Antibody replacements against an IrrE N-terminal-like domain

An arginine on one of the target's strands meets aspartates from the starting antibody, in a site that also takes in loops and hydrophobic helix residues. The target is an IrrE N-terminal-like domain-containing protein from Lachnospiraceae, and the binder is an antibody Fv. All structures and binding outcomes here come from computation, not measurement.

Target sequence: MADSGKVFERLVHLATSKGIIVRFAPLQAYDARLKGNRIAIRQGLPTIEDINYNLAHELAHLYLHYDKGDTVNSKFNEQYEEQADRAAKMLLEVIA

Starting antibody: VH: EVQLQQSGAELVRPGALVKLSCKASGFTFTNYDIHWVKQRPEQGLELIGWIDPYDGDTIYDPKFQDKASITADTSSNTAYLQLSSLTSEDTAVYYCARSGVTPLGYWGQGTTLTVSS VL: DIKMTQSPSSMSASLGESVTITCKASRDIGLGLSWYQQKPWKSPKTLIYYASFLADGVPSRFSGSGSGQDYSLTISSLESDDTATYYCLQLGDSTMTFGSGTKLELK

Co-folded model of the target and the binder:
Amino acid sequence: MADSGKVFERLVHLATSKGIIVRFAPLQAYDARLKGNRIAIRQGLPTIEDINYNLAHELAHLYLHYDKGDTVNSKFNEQYEEQADRAAKMLLEVIA
Amino acid sequence: EVQLQQSGAELVRPGALVKLSCKASGFTFTNYDIHWVKQRPEQGLELIGWIDPYDGDTIYDPKFQDKASITADTSSNTAYLQLSSLTSEDTAVYYCARSGVTPLGYWGQGTTLTVSS
Amino acid sequence: DIKMTQSPSSMSASLGESVTITCKASRDIGLGLSWYQQKPWKSPKTLIYYASFLADGVPSRFSGSGSGQDYSLTISSLESDDTATYYCLQLGDSTMTFGSGTKLELK
Repeated sequence: MADSGKVFERLVHLATSKGIIVRFAPLQAYDARLKGNRIAIRQGLPTIEDINYNLAHELAHLYLHYDKGDTVNSKFNEQYEEQADRAAKMLLEVIA
Repeated sequence: EVQLQQSGAELVRPGALVKLSCKASGFTFTNYDIHWVKQRPEQGLELIGWIDPYDGDTIYDPKFQDKASITADTSSNTAYLQLSSLTSEDTAVYYCARSGVTPLGYWGQGTTLTVSS
Repeated sequence: DIKMTQSPSSMSASLGESVTITCKASRDIGLGLSWYQQKPWKSPKTLIYYASFLADGVPSRFSGSGSGQDYSLTISSLESDDTATYYCLQLGDSTMTFGSGTKLELK
């Protein structure tokens, strides 16, 4: 049975094992964002589940889209986001 | 071992300018935020601001917007806090702290600044 | 600006007791709250981050809870080494505001 706190710890551990740094930042436009190998999660998210989803989503981008350049400004942005969303949901089910 | 080594105590006159340093070791400097915190004698902690050494972005608490300037030198793994137009209100211990998944997770030893005529 | 109301400002307690320190934010900050311990003449040390996560090396007798606007730090089985000032820090916006601190003394 999954505990959202344990899921968070496992996601951070996964990130660290890949040399990915997780941080909290005062983001305004996004709940999470990539900057190089660093994932920023918006400060003050309301639930651990929101943190976990956003962290998993950014990890999915790093896994799936590392060779796509600037995915935020790509004409394929919606496609990349849907792919990351589906991968994040699978990651959360597996890691839980 | 993560370390933040801060510069030594400073005794300065009112109206002067001072630059405090925070040298990082034991981690990749550009991967973490550096926060600066002020503590006046027998008072609590105040956040001054922070810098992301990756790109030099800074955020300041409004109370320090015109007082403080935070910079980072990635070639020396050192963050700096510059304080201008010093008054007795600036007499305090100043800390730097590294933030990652744990906000302000590792702290320097502090630098005592005394502003005295 | 988000104001943090931390209470009590000071307290005394006996070894082996449990104490609770609270912080209230002026608006919803979600899970964006951390707790720090500062012993006299030393740098602060992180205890709890993101409301309830225990920082590395911190004993499990420290625990954090709360969300929204109301947060608590509980220290169980008090030891003499727990004499310190405790601060909360809000992470709900870019200004990141500390609470005013709680001095804890062991009798």

H: and L: mark the antibody's heavy and light chains, each numbered sequentially. Residues without a prefix, such as that arginine, R23, are the target's. Each step makes one replacement in the template, the best design so far, and is compared with it.

Step 1. Framework residue L:Y49 grazes F8. What does Y to F at position L:49 do?

Prediction: The design ranks about the same, and the template stays. The phenylalanine has no lasting contact with the target, and the missing hydroxyl seems to matter little.

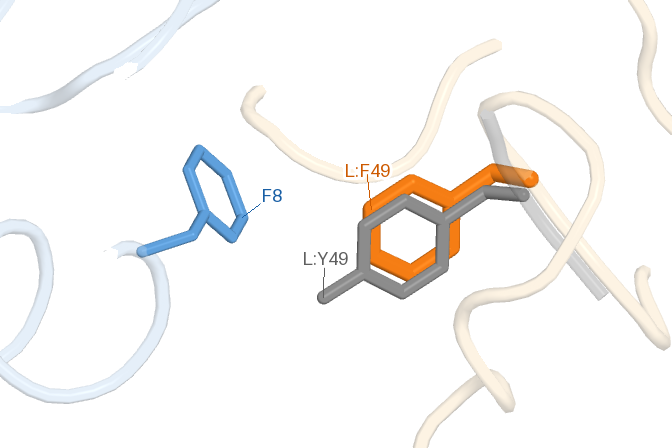
Y to F at position L:49 near F8, with the old side chain in gray, the new in orange and the target in blue. Each close-up shows one of several predicted models, with close polar atoms joined by dashes; a bond that most other predictions lack is treated as absent in the text.

Step 2. In CDR-L3, L:G92 brushes Q43. How does G to S at position L:92 fare?

Prediction: Computed binding holds level, so glycine stays. Serine only skims P26 and Q43, probably too lightly to count.

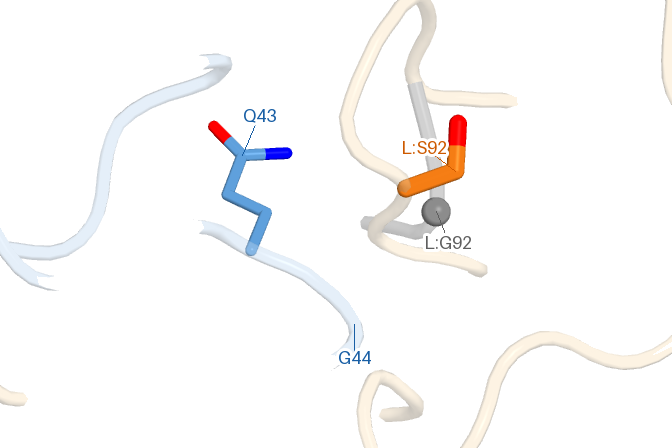
G to S at position L:92, with Q43 and G44.

Step 3. L:S94, also in CDR-L3, rests against P26. What follows from S to L at position L:94?

Prediction: The ranking hardly moves, and the template is unchanged. Leucine reaches Q28 as well as P26, and L:Y50 meets Q43, but the added contact brings no clear benefit.

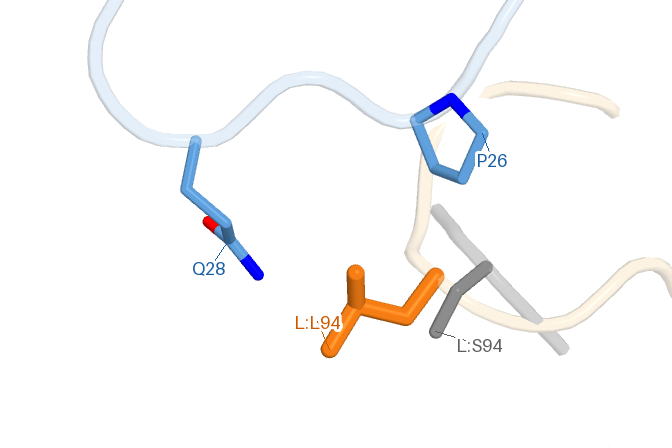
S to L at position L:94, with P26 and Q28.

Step 4. In CDR-L1, L:L31 lies against P46, T47 and I48 and makes a backbone-to-backbone hydrogen bond with L45. What about L to T at position L:31?

Prediction: Computed binding goes up, and this becomes the template. Threonine keeps the backbone bond, adds a hydrogen bond to the L45 backbone and sits against T47, I48 and I51, although L:L91 loses its bond to Q43. Threonine likely suits this junction of loop and helix because its hydroxyl can serve the backbone while its methyl meets the isoleucines.

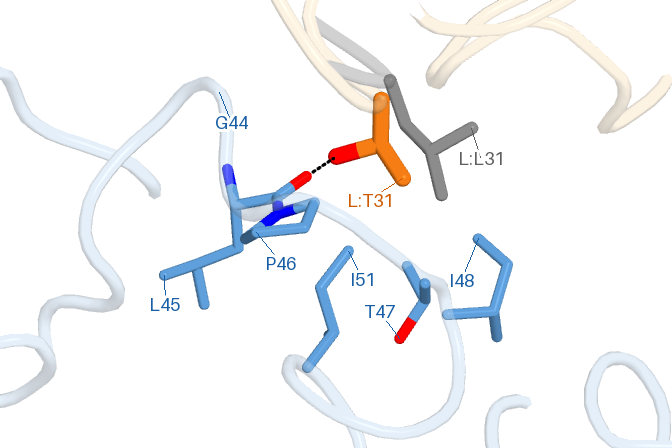
L to T at position L:31, with G44 through I48 and I51.

Step 5. L:S94 now only brushes P26 and Q43. How does S to R at position L:94 compare?

Prediction: It ranks about level and is set aside. Arginine lies along P26 and Q28, as leucine did, suggesting that this spot tolerates long side chains without rewarding them.

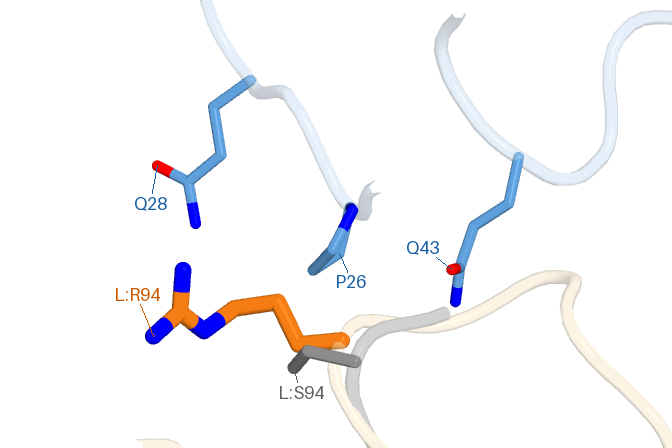
S to R at position L:94, with P26, Q28 and Q43.

Step 6. L:T95 in CDR-L3 has no persistent contact with the target. What does T to S at position L:95 do?

Prediction: Computed binding is essentially unchanged, and threonine stays. Serine also remains clear of the target, so the lost methyl presumably contributed little.

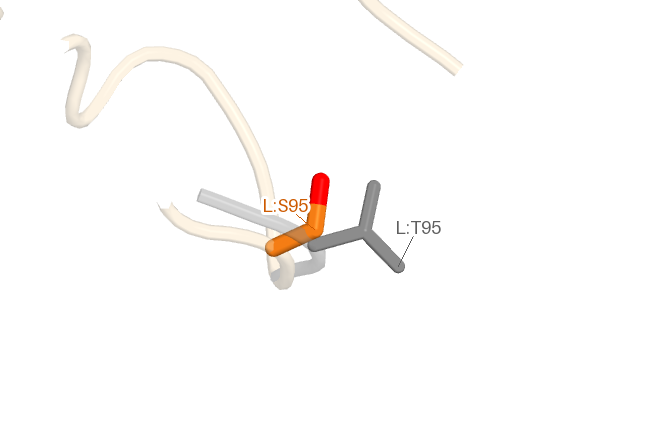
T to S at position L:95, with no target residue near enough to draw.

Step 7. In this template, L:Y50 of CDR-L2 leans on F24. What follows from Y to V at position L:50?

Prediction: The replacement is predicted to boost binding and is carried forward. Valine leans on F24 too, so the contacts do not explain the gain. A compact hydrophobic group may simply fit here more easily than a large ring.

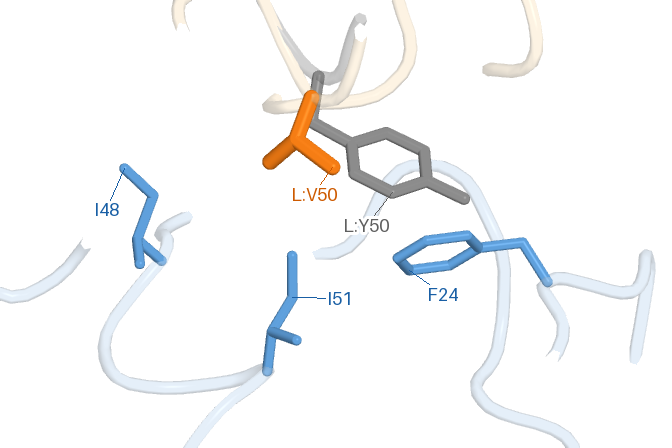
Y to V at position L:50, with F24, I48 and I51.

Step 8. H:I59 in CDR-H2 rests on P26. How does I to S at position H:59 fare?

Prediction: The design ranks much as before, and isoleucine stays. Serine lets go of P26, while hydrogen bonds appear from H:N31 to N37 and from the L:T95 backbone to Q43. Either the lost contact is minor or these bonds offset it.

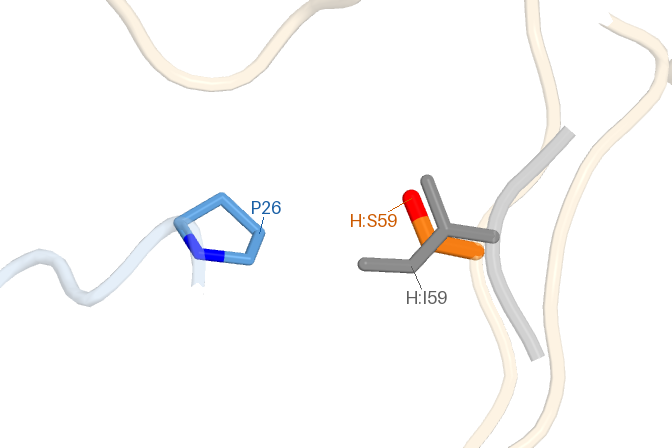
I to S at position H:59, with P26.

Step 9. With H:I59 still against P26, what does I to M at position H:59 do?

Prediction: Computed binding holds steady, as does the template. Methionine preserves the P26 contact, and H:D52 gains a salt bridge with K35, to no evident advantage.

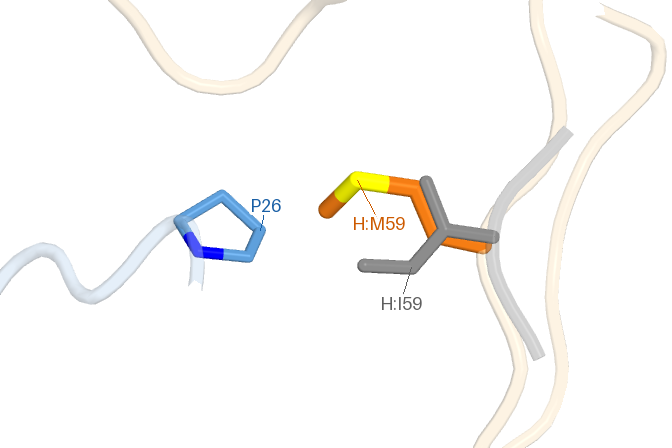
I to M at position H:59, with P26.

Step 10. L:G30 in CDR-L1 skims G44, L45 and P46. What about G to H at position L:30?

Prediction: Computed binding goes down, so glycine stays. Histidine presses against those same residues, but neighboring L:T31 loses its hydrogen bonds to L45 and its contact with T47. The ring probably props the loops apart, or the loop may need glycine's backbone freedom.

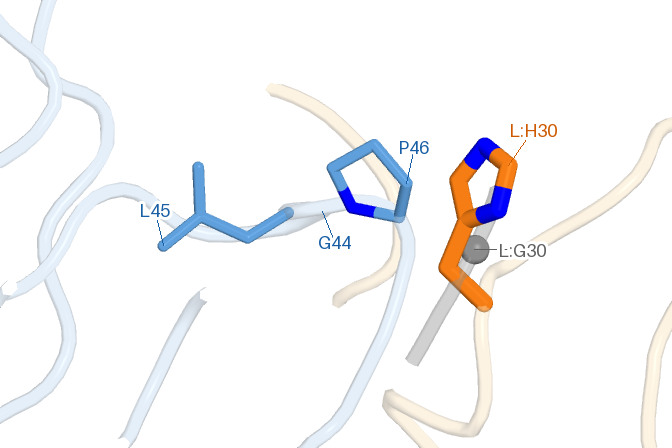
G to H at position L:30, with G44, L45 and P46.

Step 11. Back at H:I59, beside P26, how does I to L at position H:59 compare?

Prediction: It ranks alongside the template and is not kept. Leucine also rests on P26. With serine, methionine and leucine all matching isoleucine, this position looks permissive.

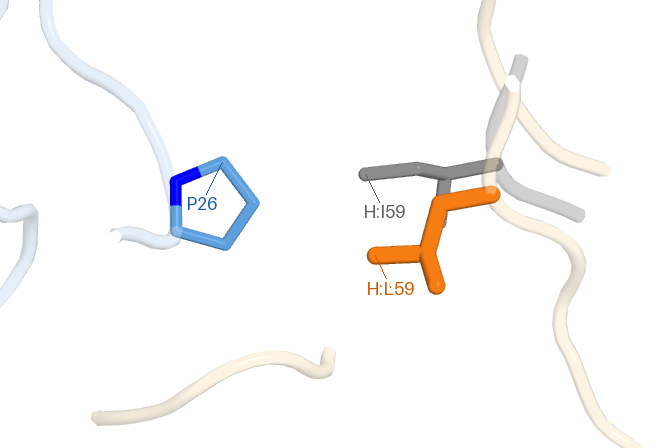
I to L at position H:59, with P26.

Step 12. L:T31 hydrogen-bonds to the L45 backbone and touches T47, I48 and I51. What follows from T to N at position L:31?

Prediction: The design ranks far lower, and threonine stays. Asparagine trades all those contacts for a hydrogen bond to the P46 backbone. New contacts of H:V101 with V12 and L:S94 with P26 do not compensate. Leucine and threonine both offer nonpolar surface and keep the backbone pairing with L45, so polarity alone seems insufficient.

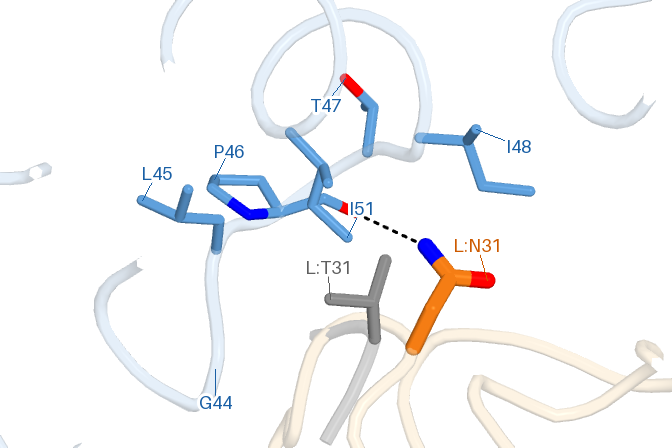
T to N at position L:31, with G44 through I48 and I51.

Step 13. L:S52 in CDR-L2 grazes I48. What does S to N at position L:52 do?

Prediction: Computed binding is about the same, and serine stays. Asparagine remains at the fringe of I48, which may explain the indifference. H:V101 picks up V12 and L:F53 picks up E9, without apparent benefit.

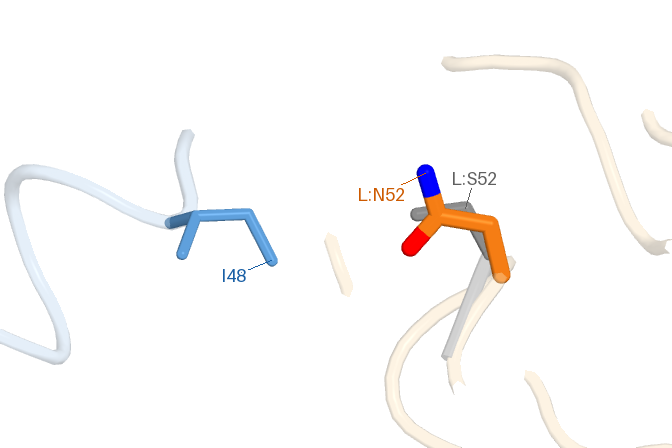
S to N at position L:52, with I48.

Step 14. H:T30 in CDR-H1 makes only glancing contact with R38. How does T to I at position H:30 fare?

Prediction: The ranking is little changed, and the template stands. Isoleucine is just as peripheral. The salt bridge from H:D52 to K35 appears again, still with no clear gain.

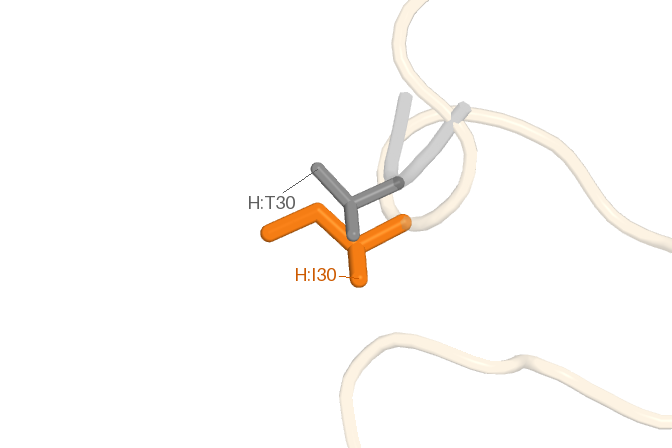
T to I at position H:30, with no target residue near enough to draw.

Step 15. H:Y54 in CDR-H2 lies against K35 and R38. What about Y to R at position H:54?

Prediction: The design ranks higher and becomes the template. Arginine leaves K35, hydrogen-bonds to N37 and lies against R38 despite their shared positive charge. H:N31 also bonds to N37, but did so in step 8 without a net gain. Arginine's own bond is therefore the likelier help, and nearby H:D52 may soften the repulsion.

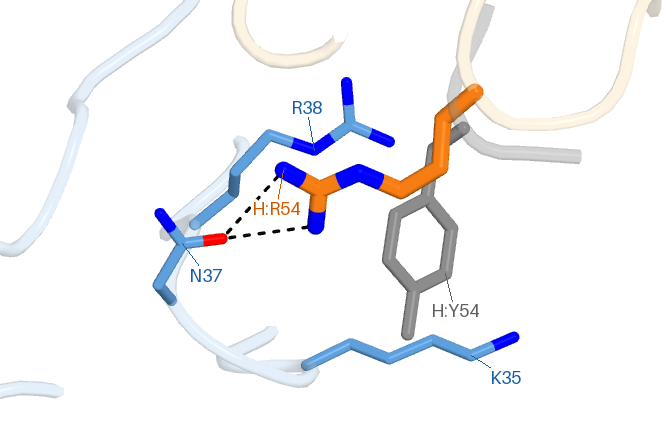
Y to R at position H:54, with K35, N37 and R38.

The best design combines L to T at position L:31, Y to V at position L:50 and Y to R at position H:54. It ranks far higher than the start, and its interface is predicted with confidence.

Final antibody: VH: EVQLQQSGAELVRPGALVKLSCKASGFTFTNYDIHWVKQRPEQGLELIGWIDPRDGDTIYDPKFQDKASITADTSSNTAYLQLSSLTSEDTAVYYCARSGVTPLGYWGQGTTLTVSS VL: DIKMTQSPSSMSASLGESVTITCKASRDIGTGLSWYQQKPWKSPKTLIYVASFLADGVPSRFSGSGSGQDYSLTISSLESDDTATYYCLQLGDSTMTFGSGTKLELK

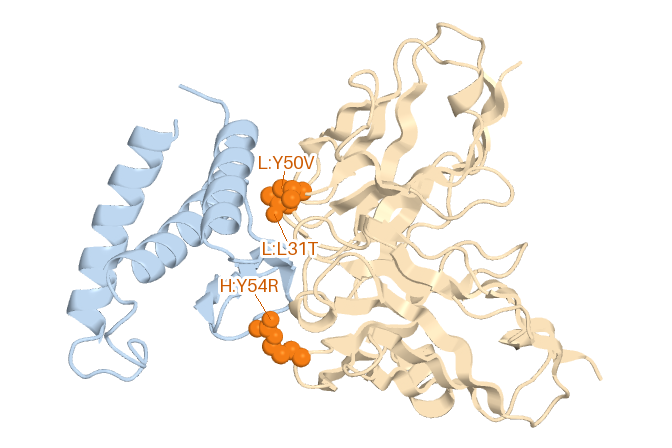
The final complex, with the target in pale blue, the antibody in pale orange and side chains that differ from the start as orange spheres.

Against this target, the predictions favor a light chain that fits closely to the loop around L45. Position L:31 does best with threonine, which combines backbone hydrogen bonding with nonpolar contact to I48 and I51. They also favor glycine at L:30, a compact hydrophobic residue at L:50 against F24 and I51, and a long hydrogen-bond donor at H:54 that reaches N37.

The rest of the modelled interface rests on residues that were never varied, so their preferences are inferred. Acidic H:D33 and H:D52 pair with R23 and R38. H:N31 and H:Y32 cover I21, H:W50 covers P26, and H:V101 meets F8 and pairs with the V22 backbone. Aromatic L:F53 lies on G5, F8 and I48, while L:L91 and L:D93 hold Q43 and G44 largely through backbone bonds.

The replacements tried at L:49, L:52, L:92, L:94, L:95, H:30 and H:59 make little computed difference. What the predictions disfavor is bulk at L:30 and an amide at L:31, both of which cost the hydrogen bonds to L45.